# Mutating an antibody Fv against the protease Prp

The target was Prp, a ribosomal processing cysteine protease from Clostridia, possibly represented here by a single domain. The site spanned one face of a helix, the loop following it and neighbouring strands, a surface mixing nonpolar side chains with polar and acidic ones.

Target sequence: MTTVEVYRGPDGLLRGFRAQGHAGAGTSGRDIVCAAVSALTQTAVNALETVAGVQTHPTVDEDAGLLECVLPQGLDAQRARTADIVLRTVRQGLMDIQTSYPRHVRVLLKEWR

Starting Fv: VH: EVKLLESGPGLVQPSQTLSLTCTVSGFSLNSGLFSWVRQPPGKGLEWIAAISSKGSTYYNSALKSRLSINRDTSKSQVFLKMNSLQTEDTAIYFCTRLEKIRNYFYWGPGTMVTVSS VL: DIQMTQSPPSLSASLGDKVTITCQASQDVKTLFAWYQQKPGKAPRQLIRYAYLPLLGTPSRFSGSGSGRDFSFSISNVASEDIASYYCLQNKNGLTFGAGTKLEIK

Predicted complex (target, then binder):
């Protein structure tokens, strides 16, 4: 089971995400669900920088299957809105994977304080 | 804050063994690729060795017979040993970390090692 | 091991010039490739990641391009603060640096 928690701030804008766990849905020693989630979450990390101009410092633990990425505080409104669009786009992709593989991927929305 | 800090002996004699330590803060050793890179005075950068997040080791083939890279994950330290030092091994030795998602490299300030009688 | 052939070994440019440095890899490294600036007495500073993506602090006059085996790095509108050595790096299989290019201002 791969769990992706998407963080929402008090203003309703998305603030980041935490993906962890191993999906275990692969064929013959492969995990195609894990690969799909990894592609989307790594894209989020890169697109926050290349599209939104927001530098982040992701937390990674490869043994635990952990990737966490949280936006810095104090972003101007324009960068915060662009980052929100990036994160919502990635969340949509993760939700689509969850629809196809509900026993392997769980996407949750969590409040960020 | 992310920091890499090298420590070593400074001056060593030929034929001795070099022992270097990279102390890491702000990262888990379970993420990224940690490397040693050296630079002789006035010359270019030379990769020496690397250790992966899973503990796999990689060595520059020209130096491999003299090298050992290890780590202590509980102390957040990466170690390099180089046997049979010669004067040509005089260089600044850098610890680096590759963050693979963004392809970012983090560098320590380097530590000078002089191999001289 | 993957070998990197960087050229030229040195460049002399006037302020405002455009300069280009090239690297060729002995094997396909895709875009797992970086460009560095190093000033005397300092650690290398990464300028370009993934062959063509500048880091956020990289001045816009610096650019990179290429994939596979052939890579270019350009400085448009060369300034006095650009006096440095420049290195390419592949990181697909191990790490291999180019031999470096020293940039001087006439």
């Amino acid at each position: 089971m791969t769990t992706v928690e998407v963080y929402r701030g008090p203003d309703g804008l998305l603030r980041g995400f935490r993906a962890q766990g191993h999906a275990g849905a692969g064929t013959s020693g492969r995990d195609i669900v894990c690969a799909a989630v990894s592609a989307l979450t790594q894209t989020a990390v890169n697109a926050l920088e290349t599209v939104a101009g927001v530098q982040t410092h992701p937390t990674v633990d490869e043994d635990a299957g952990l990737l966490e990425c949280v936006l810095p505080q104090g972003l101007d409104a324009q960068r915060a809105r662009t980052a929100d669009i990036v994160l919502r786009t990635v969340r949509q992709g993760l939700m689509d994977i969850q629809t196809s593989y509900p026993r392997h991927v769980r996407v949750l929305l969590k409040e960020w304080r | 804050e992310v920091k890499l800090l090298e420590s070593g002996p400074g001056l060593v004699q030929p034929s001795q063994t070099l022992s270097l330590t990279c102390t890491v803060s702000g990262f888990s050793l379970n993420s990224g690729l940690f490397s040693w890179v050296r630079q002789p005075p006035g010359k270019g950068l030379e990769w020496i060795a690397a250790i992966s997040s899973k503990g796999s080791t990689y060595y520059n083939s020209a130096l491999k017979s003299r090298l050992s890279i290890n780590r202590d994950t509980s102390k957040s330290q990466v170690f390099l040993k180089m046997n049979s030092l010669q004067t040509e091994d005089t260089a600044i030795y850098f610890c680096t970390r590759l963050e693979k998602i963004r392809n970012y490299f983090y560098w320590g300030p380097g530590t000078m090692v002089t191999v001289s009688s | 091991d993957i070998q990197m052939t960087q050229s030229p070994p040195s460049l002399s440019a006037s302020l405002g010039d455009k300069v280009t440095i090239t690297c060729q890899a002995s094997q396909d490294v895709k875009t797992l490739f970086a460009w560095y600036q190093q000033k005397p007495g300092k650690a290398p500073r990464q300028l370009i990641r993934y062959a063509y993506l500048p880091l956020l602090g990289t001045p816009s006059r610096f650019s990179g391009s290429g994939s596979g085996r052939d890579f270019s790095f350009s400085i448009s509108n060369v300034a006095s603060e650009d006096i440095a050595s420049y290195y390419c790096l592949q990181n697909k299989n191990g790490l291999t640096f180019g031999a470096g290019t020293k940039l001087e201002i006439k």

Antibody residues carry the prefix H: (heavy chain) or L: (light chain) and are numbered sequentially along each chain, while unprefixed residues belong to the target. Every structure and every effect on binding was computed with a predictive model, and none was measured. Each mutant was built from, and compared with, the best design up to that point, called the working design.

## Leucine in place of H:Tyr104

H:Tyr104, in CDR-H3, only grazed Gln55. With leucine there, predicted affinity was lower. The new side chain made no stable contact, and L:Leu56 lost its packing against Glu49, suggesting that the tyrosine helped arrange nearby interface residues.

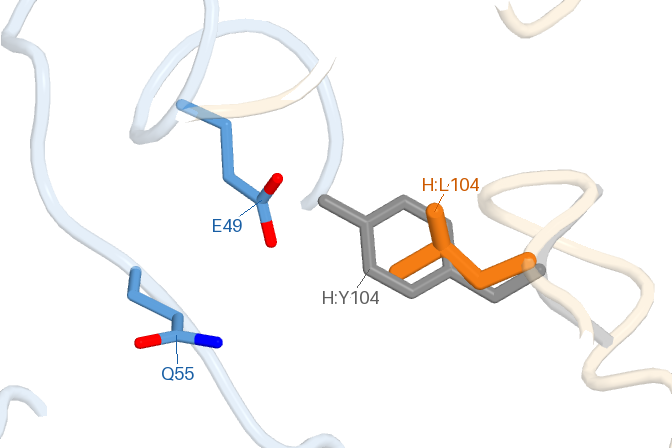
Leucine in place of H:Tyr104 near Glu49 and Gln55, with the old side chain gray, the new one orange and target residues blue. These views use one predicted model apiece and draw its polar contacts as dashes; the description keeps to bonds found in a majority of the models.

## Aspartate in place of L:Leu56

L:Leu56, in CDR-L2, rested against Glu49, Gly53, Val54 and Gln55. Aspartate had a strongly negative predicted effect, and the antibody could no longer be placed with confidence. The mutation probably failed because it exchanged nonpolar packing for a negative charge close to Glu49.

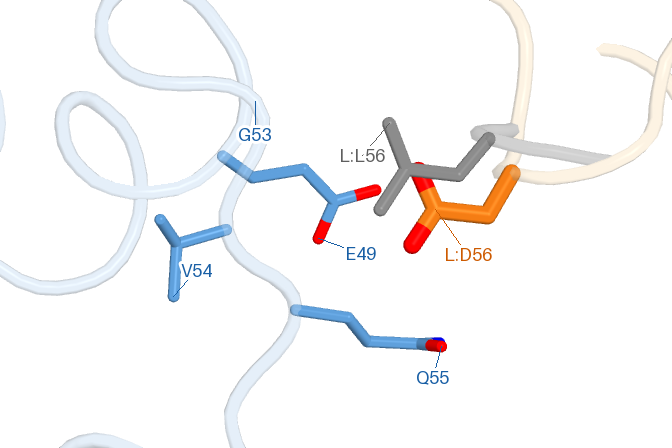
Aspartate in place of L:Leu56, overlaid on the earlier design's pose, with Glu49, Gly53, Val54 and Gln55.

## Arginine in place of H:Glu99

H:Glu99, in CDR-H3, lightly touched Pro58. Predicted affinity was much lower with arginine, and no reliable binding pose emerged. So faint a contact did not explain the loss, though a longer, oppositely charged side chain may have disturbed the loop.

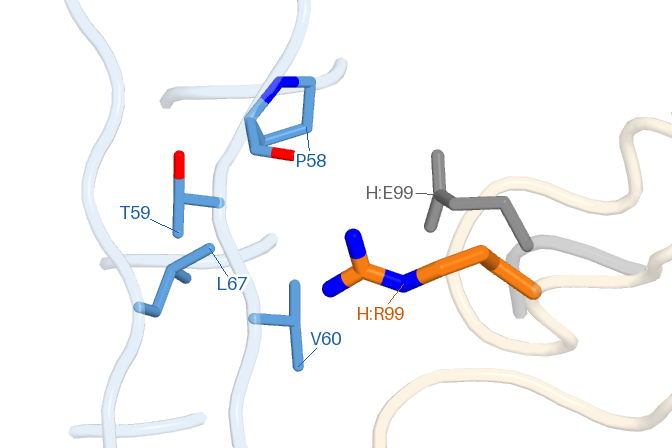
Arginine in place of H:Glu99, overlaid on the earlier design's pose, with Pro58, Thr59, Val60 and Leu67.

## Serine in place of L:Pro54

L:Pro54, in CDR-L2, had no lasting contact with the target. The predicted effect of serine was positive, and this mutant became the working design. Serine made no lasting contact either, but H:Arg102 gained packing against Gln55. Any benefit was presumably indirect, perhaps because removing proline's backbone constraint let the loop settle differently.

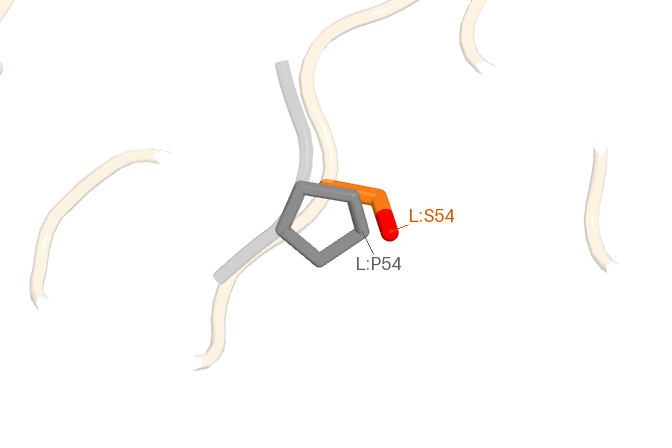
Serine in place of L:Pro54, with no target residue close enough to be drawn.

## Leucine in place of L:Tyr50

L:Tyr50, also in CDR-L2, brushed Asn46. Leucine gave a much lower predicted affinity and left the pose uncertain. The marginal contact could not account for this, but the aromatic ring may have supported neighbouring antibody side chains.

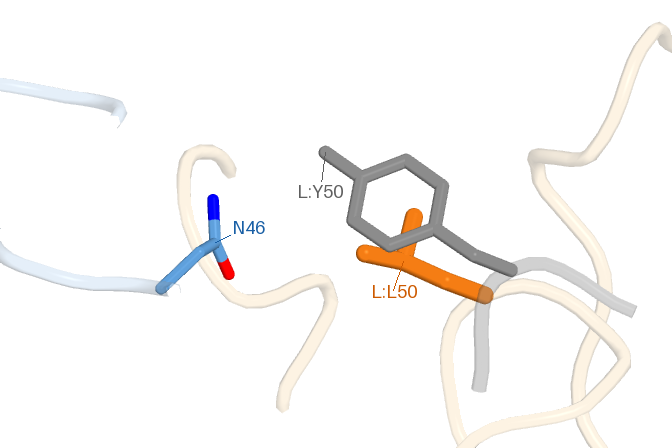
Leucine in place of L:Tyr50, beside Asn46.

## Tyrosine in place of H:Ser53

H:Ser53, in CDR-H2, formed a hydrogen bond with Glu62. Tyrosine left predicted affinity about the same, so serine was retained. The tyrosine also hydrogen-bonded to Glu62 and packed against it. Apparently either hydroxyl could serve this carboxylate, and the ring added little.

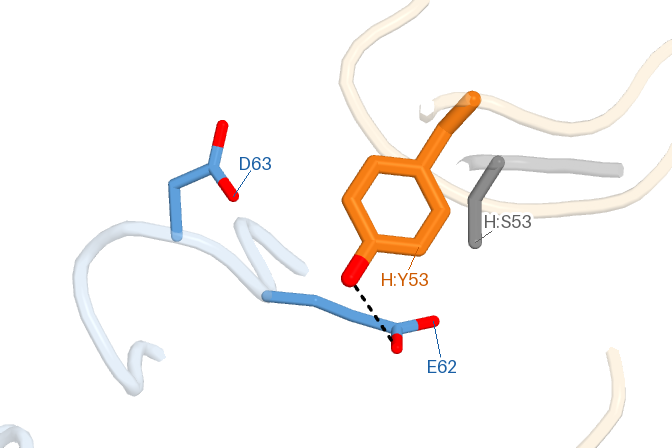
Tyrosine in place of H:Ser53, beside Glu62 and Asp63.

## Glutamate in place of L:Leu53

L:Leu53, in CDR-L2, lay against Thr50 on the target helix. For glutamate the predicted effect was strongly negative, with no dependable pose. A carboxylate is costly to strip of water, and probably made a poor substitute for leucine against a helix already bearing acidic Glu49.

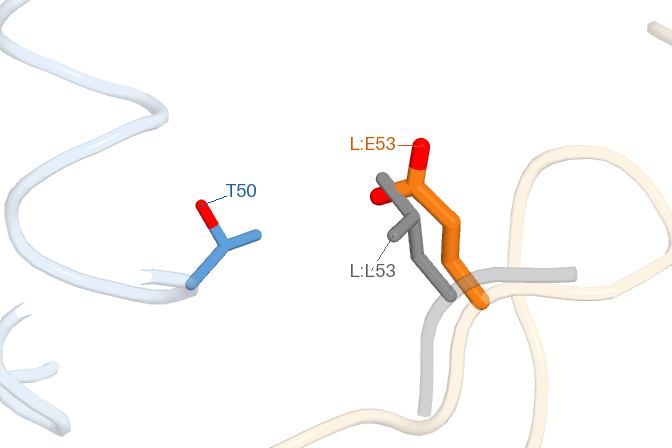
Glutamate in place of L:Leu53, beside Thr50.

## Glycine in place of H:Ser31

H:Ser31, in CDR-H1, packed against Val60. With glycine, predicted affinity was higher, and the mutation joined L:Ser54 in the working design.

Glycine itself only skimmed Val60 and Asp61, but its surroundings changed. H:Ser28 gained a hydrogen bond to Asp61, H:Asn30 gained one to Asp63, and H:Ser53 now packed against Glu62, while H:Arg102 lost its contact with Gln55. Removing the side chain likely let CDR-H1 fit more closely along this acidic stretch.

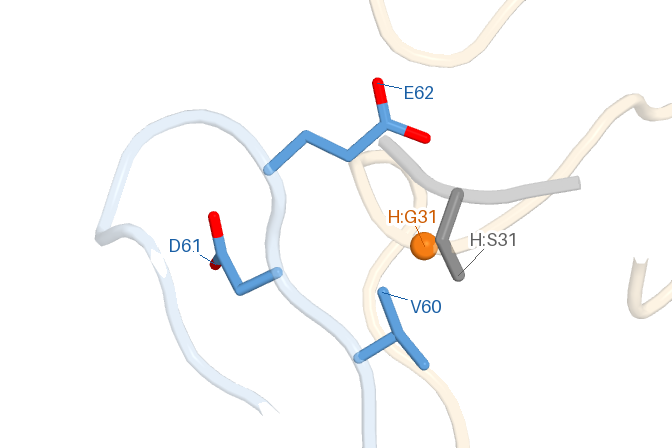
Glycine in place of H:Ser31, near Val60, Asp61 and Glu62.

## Lysine in place of L:Arg49

The framework residue L:Arg49 formed a hydrogen bond with Asn46 and a salt bridge with Glu49. Predicted affinity was far lower with lysine.

The salt bridge survived, but the hydrogen bond did not. L:Leu53 also lost its packing on Thr50, and both H:Glu99 and H:Arg102 lost theirs on Pro58. Charge alone seemed insufficient: arginine's broad guanidinium group can engage two partners more readily than lysine's single amine.

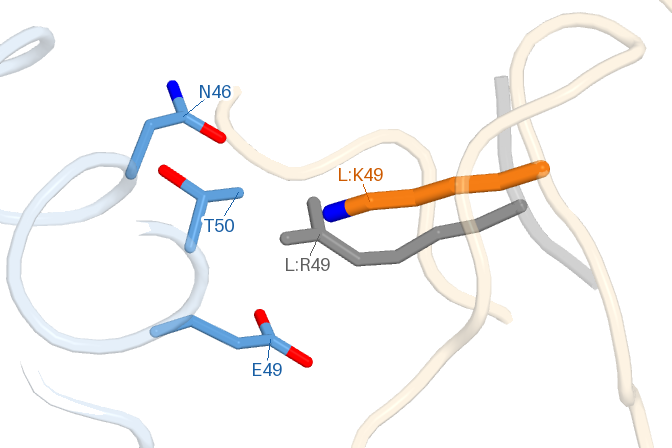
Lysine in place of L:Arg49, near Asn46, Glu49 and Thr50.

## Asparagine in place of H:Arg102

H:Arg102, in CDR-H3, packed against Val45 and Pro58, formed a salt bridge with Glu49 and hydrogen-bonded to the backbone of Thr56. Asparagine had a large negative predicted effect, and the model found no convincing pose. Short and neutral, it could not form the salt bridge and probably lacked the reach for the other contacts.

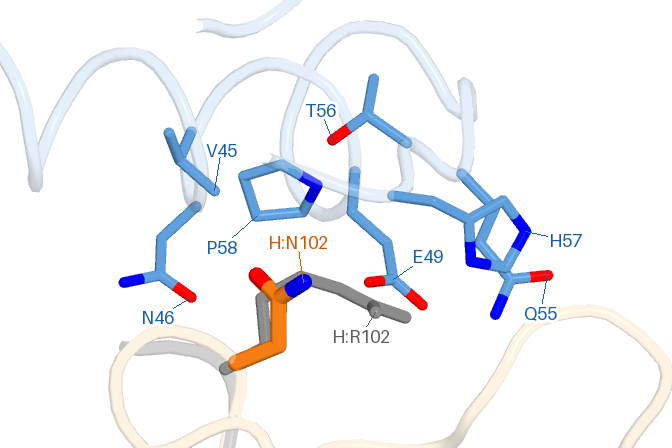
Asparagine in place of H:Arg102, with surrounding target residues including Val45, Glu49, Thr56 and Pro58.

## Tryptophan in place of H:Gly31

H:Gly31 made only glancing contact with Val60 and Asp61. Tryptophan resulted in much lower predicted affinity.

Its ring packed against Thr59, Val60 and Asp61, and H:Arg102 regained Gln55. However, H:Ser28 lost its hydrogen bond to Asp61, and H:Asn30 lost both its packing on Asp61 and its backbone-to-backbone hydrogen bond with Glu62. The bulk likely propped the loop away from the target, consistent with glycine's advantage over serine.

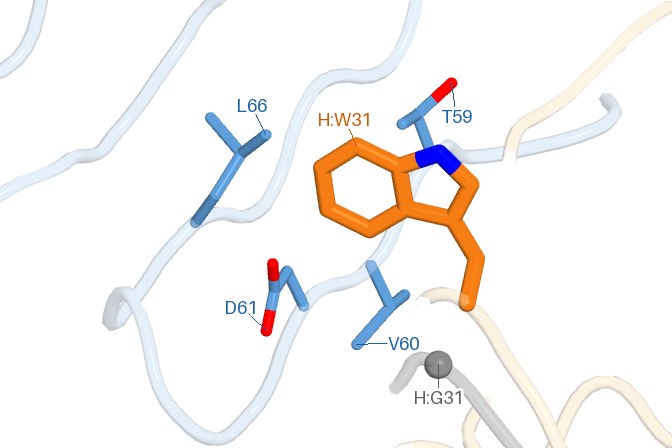
Tryptophan in place of H:Gly31, near Thr59, Val60, Asp61 and Leu66.

## Asparagine in place of L:Leu56

In the working design, L:Leu56 now packed against Val54 and Gln55. The predicted effect of asparagine was strongly negative. It touched Gln55 and made hydrogen bonds involving its own backbone with Glu49 and its side chain with the Gly53 backbone, but no longer packed on Val54. Since neutral asparagine fared poorly as aspartate had, the likely shared problem was lost nonpolar surface.

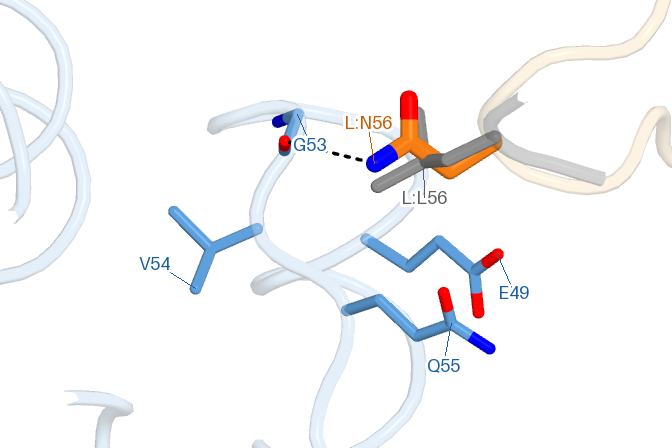
Asparagine in place of L:Leu56, near Glu49, Gly53, Val54 and Gln55.

## Phenylalanine in place of L:Leu56

The same leucine, still against Val54 and Gln55, was next changed to phenylalanine. Predicted affinity was higher, and the mutation entered the working design.

The ring covered Glu49, Gly53, Val54 and Gln55, and H:Tyr104 gained a hydrogen bond to Glu49. Meanwhile H:Glu99 lost its packing on Pro58, and H:Tyr106 lost its hydrogen bond and packing with His57. A broader nonpolar face apparently suited this patch well enough to outweigh those losses.

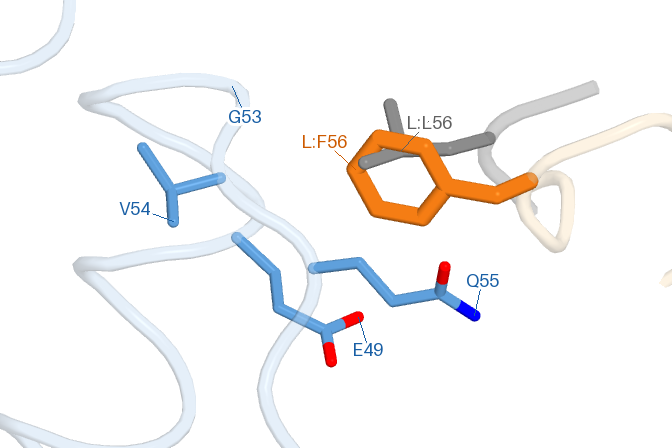
Phenylalanine in place of L:Leu56, near Glu49, Gly53, Val54 and Gln55.

## Glycine in place of H:Arg102

H:Arg102 still linked Val45, Glu49, Thr56 and Pro58. Glycine left predicted affinity far lower and the placement of the antibody unresolved. Together with the asparagine mutant, this suggested a need for arginine's length, its charge or both.

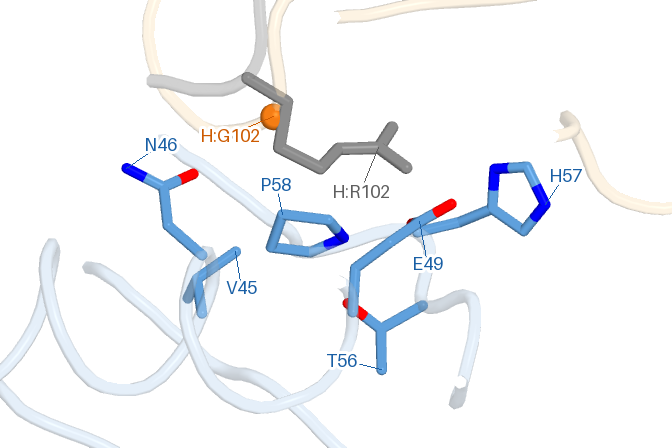
Glycine in place of H:Arg102, with surrounding target residues including Val45, Glu49, Thr56 and Pro58.

## Aspartate in place of H:Ser56

H:Ser56, in CDR-H2, made no persistent contact with the target. The predicted effect of aspartate was essentially neutral, and serine stayed. Aspartate also remained clear of the target, which probably explained why the charge was tolerated.

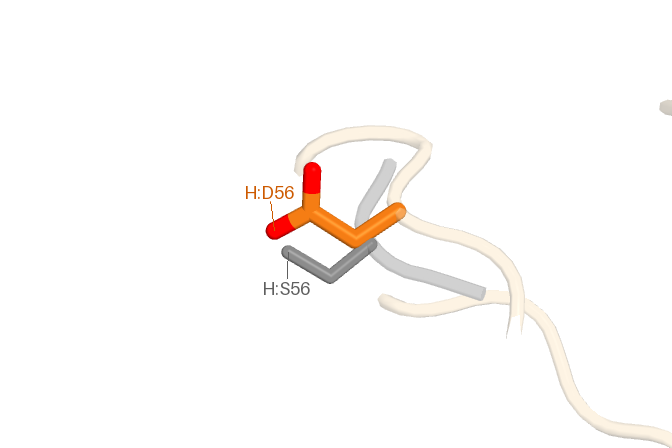
Aspartate in place of H:Ser56, with no target residue near enough to be shown.

## The final design

The best design carried serine in place of L:Pro54, glycine in place of H:Ser31 and phenylalanine in place of L:Leu56. Its predicted affinity was much higher than that of the starting Fv, although the modelled interface was only moderately confident.

Final Fv: VH: EVKLLESGPGLVQPSQTLSLTCTVSGFSLNGGLFSWVRQPPGKGLEWIAAISSKGSTYYNSALKSRLSINRDTSKSQVFLKMNSLQTEDTAIYFCTRLEKIRNYFYWGPGTMVTVSS VL: DIQMTQSPPSLSASLGDKVTITCQASQDVKTLFAWYQQKPGKAPRQLIRYAYLSLFGTPSRFSGSGSGRDFSFSISNVASEDIASYYCLQNKNGLTFGAGTKLEIK

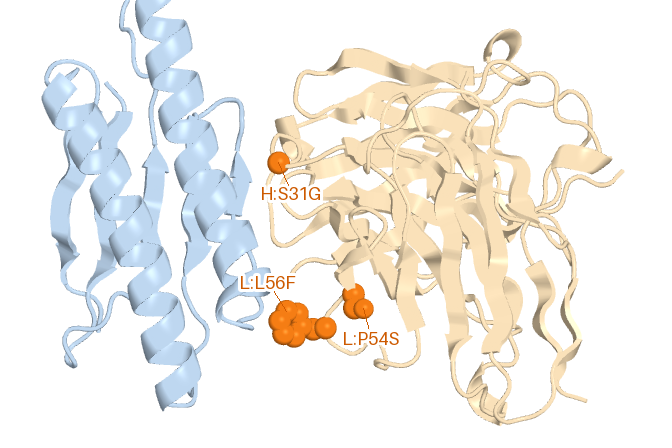
The whole final complex, with the target pale blue, the antibody pale orange and side chains that differ from the start as orange spheres.

## What the predictions favored against Prp

The predictions favored arginines at H:102 and L:49, both paired with target Glu49 and each making further contacts. Even lysine was a poor substitute at L:49. Around them, the preference was for nonpolar packing: leucine at L:53 against Thr50, and phenylalanine at L:56 across Glu49 and Gly53 to Gln55. H:Ile101 packed against Gln42, Val45 and Leu67 and hydrogen-bonded to Asn46 through its backbone, but was never varied.

Along Val60 to Asp63, the predictions favored glycine at H:31, which left room for the backbone hydrogen bond between H:Asn30 and Glu62. Either hydroxyl-bearing residue tested at H:53 could partner Glu62. Serine was preferred to proline at L:54, away from the target.

The changes to avoid were bulk at H:31, small polar residues at L:56, an acid at L:53 and short neutral residues at H:102. The predictions also favored keeping L:Tyr50, H:Glu99 and H:Tyr104, whose light initial contacts understated the cost of the replacements tried.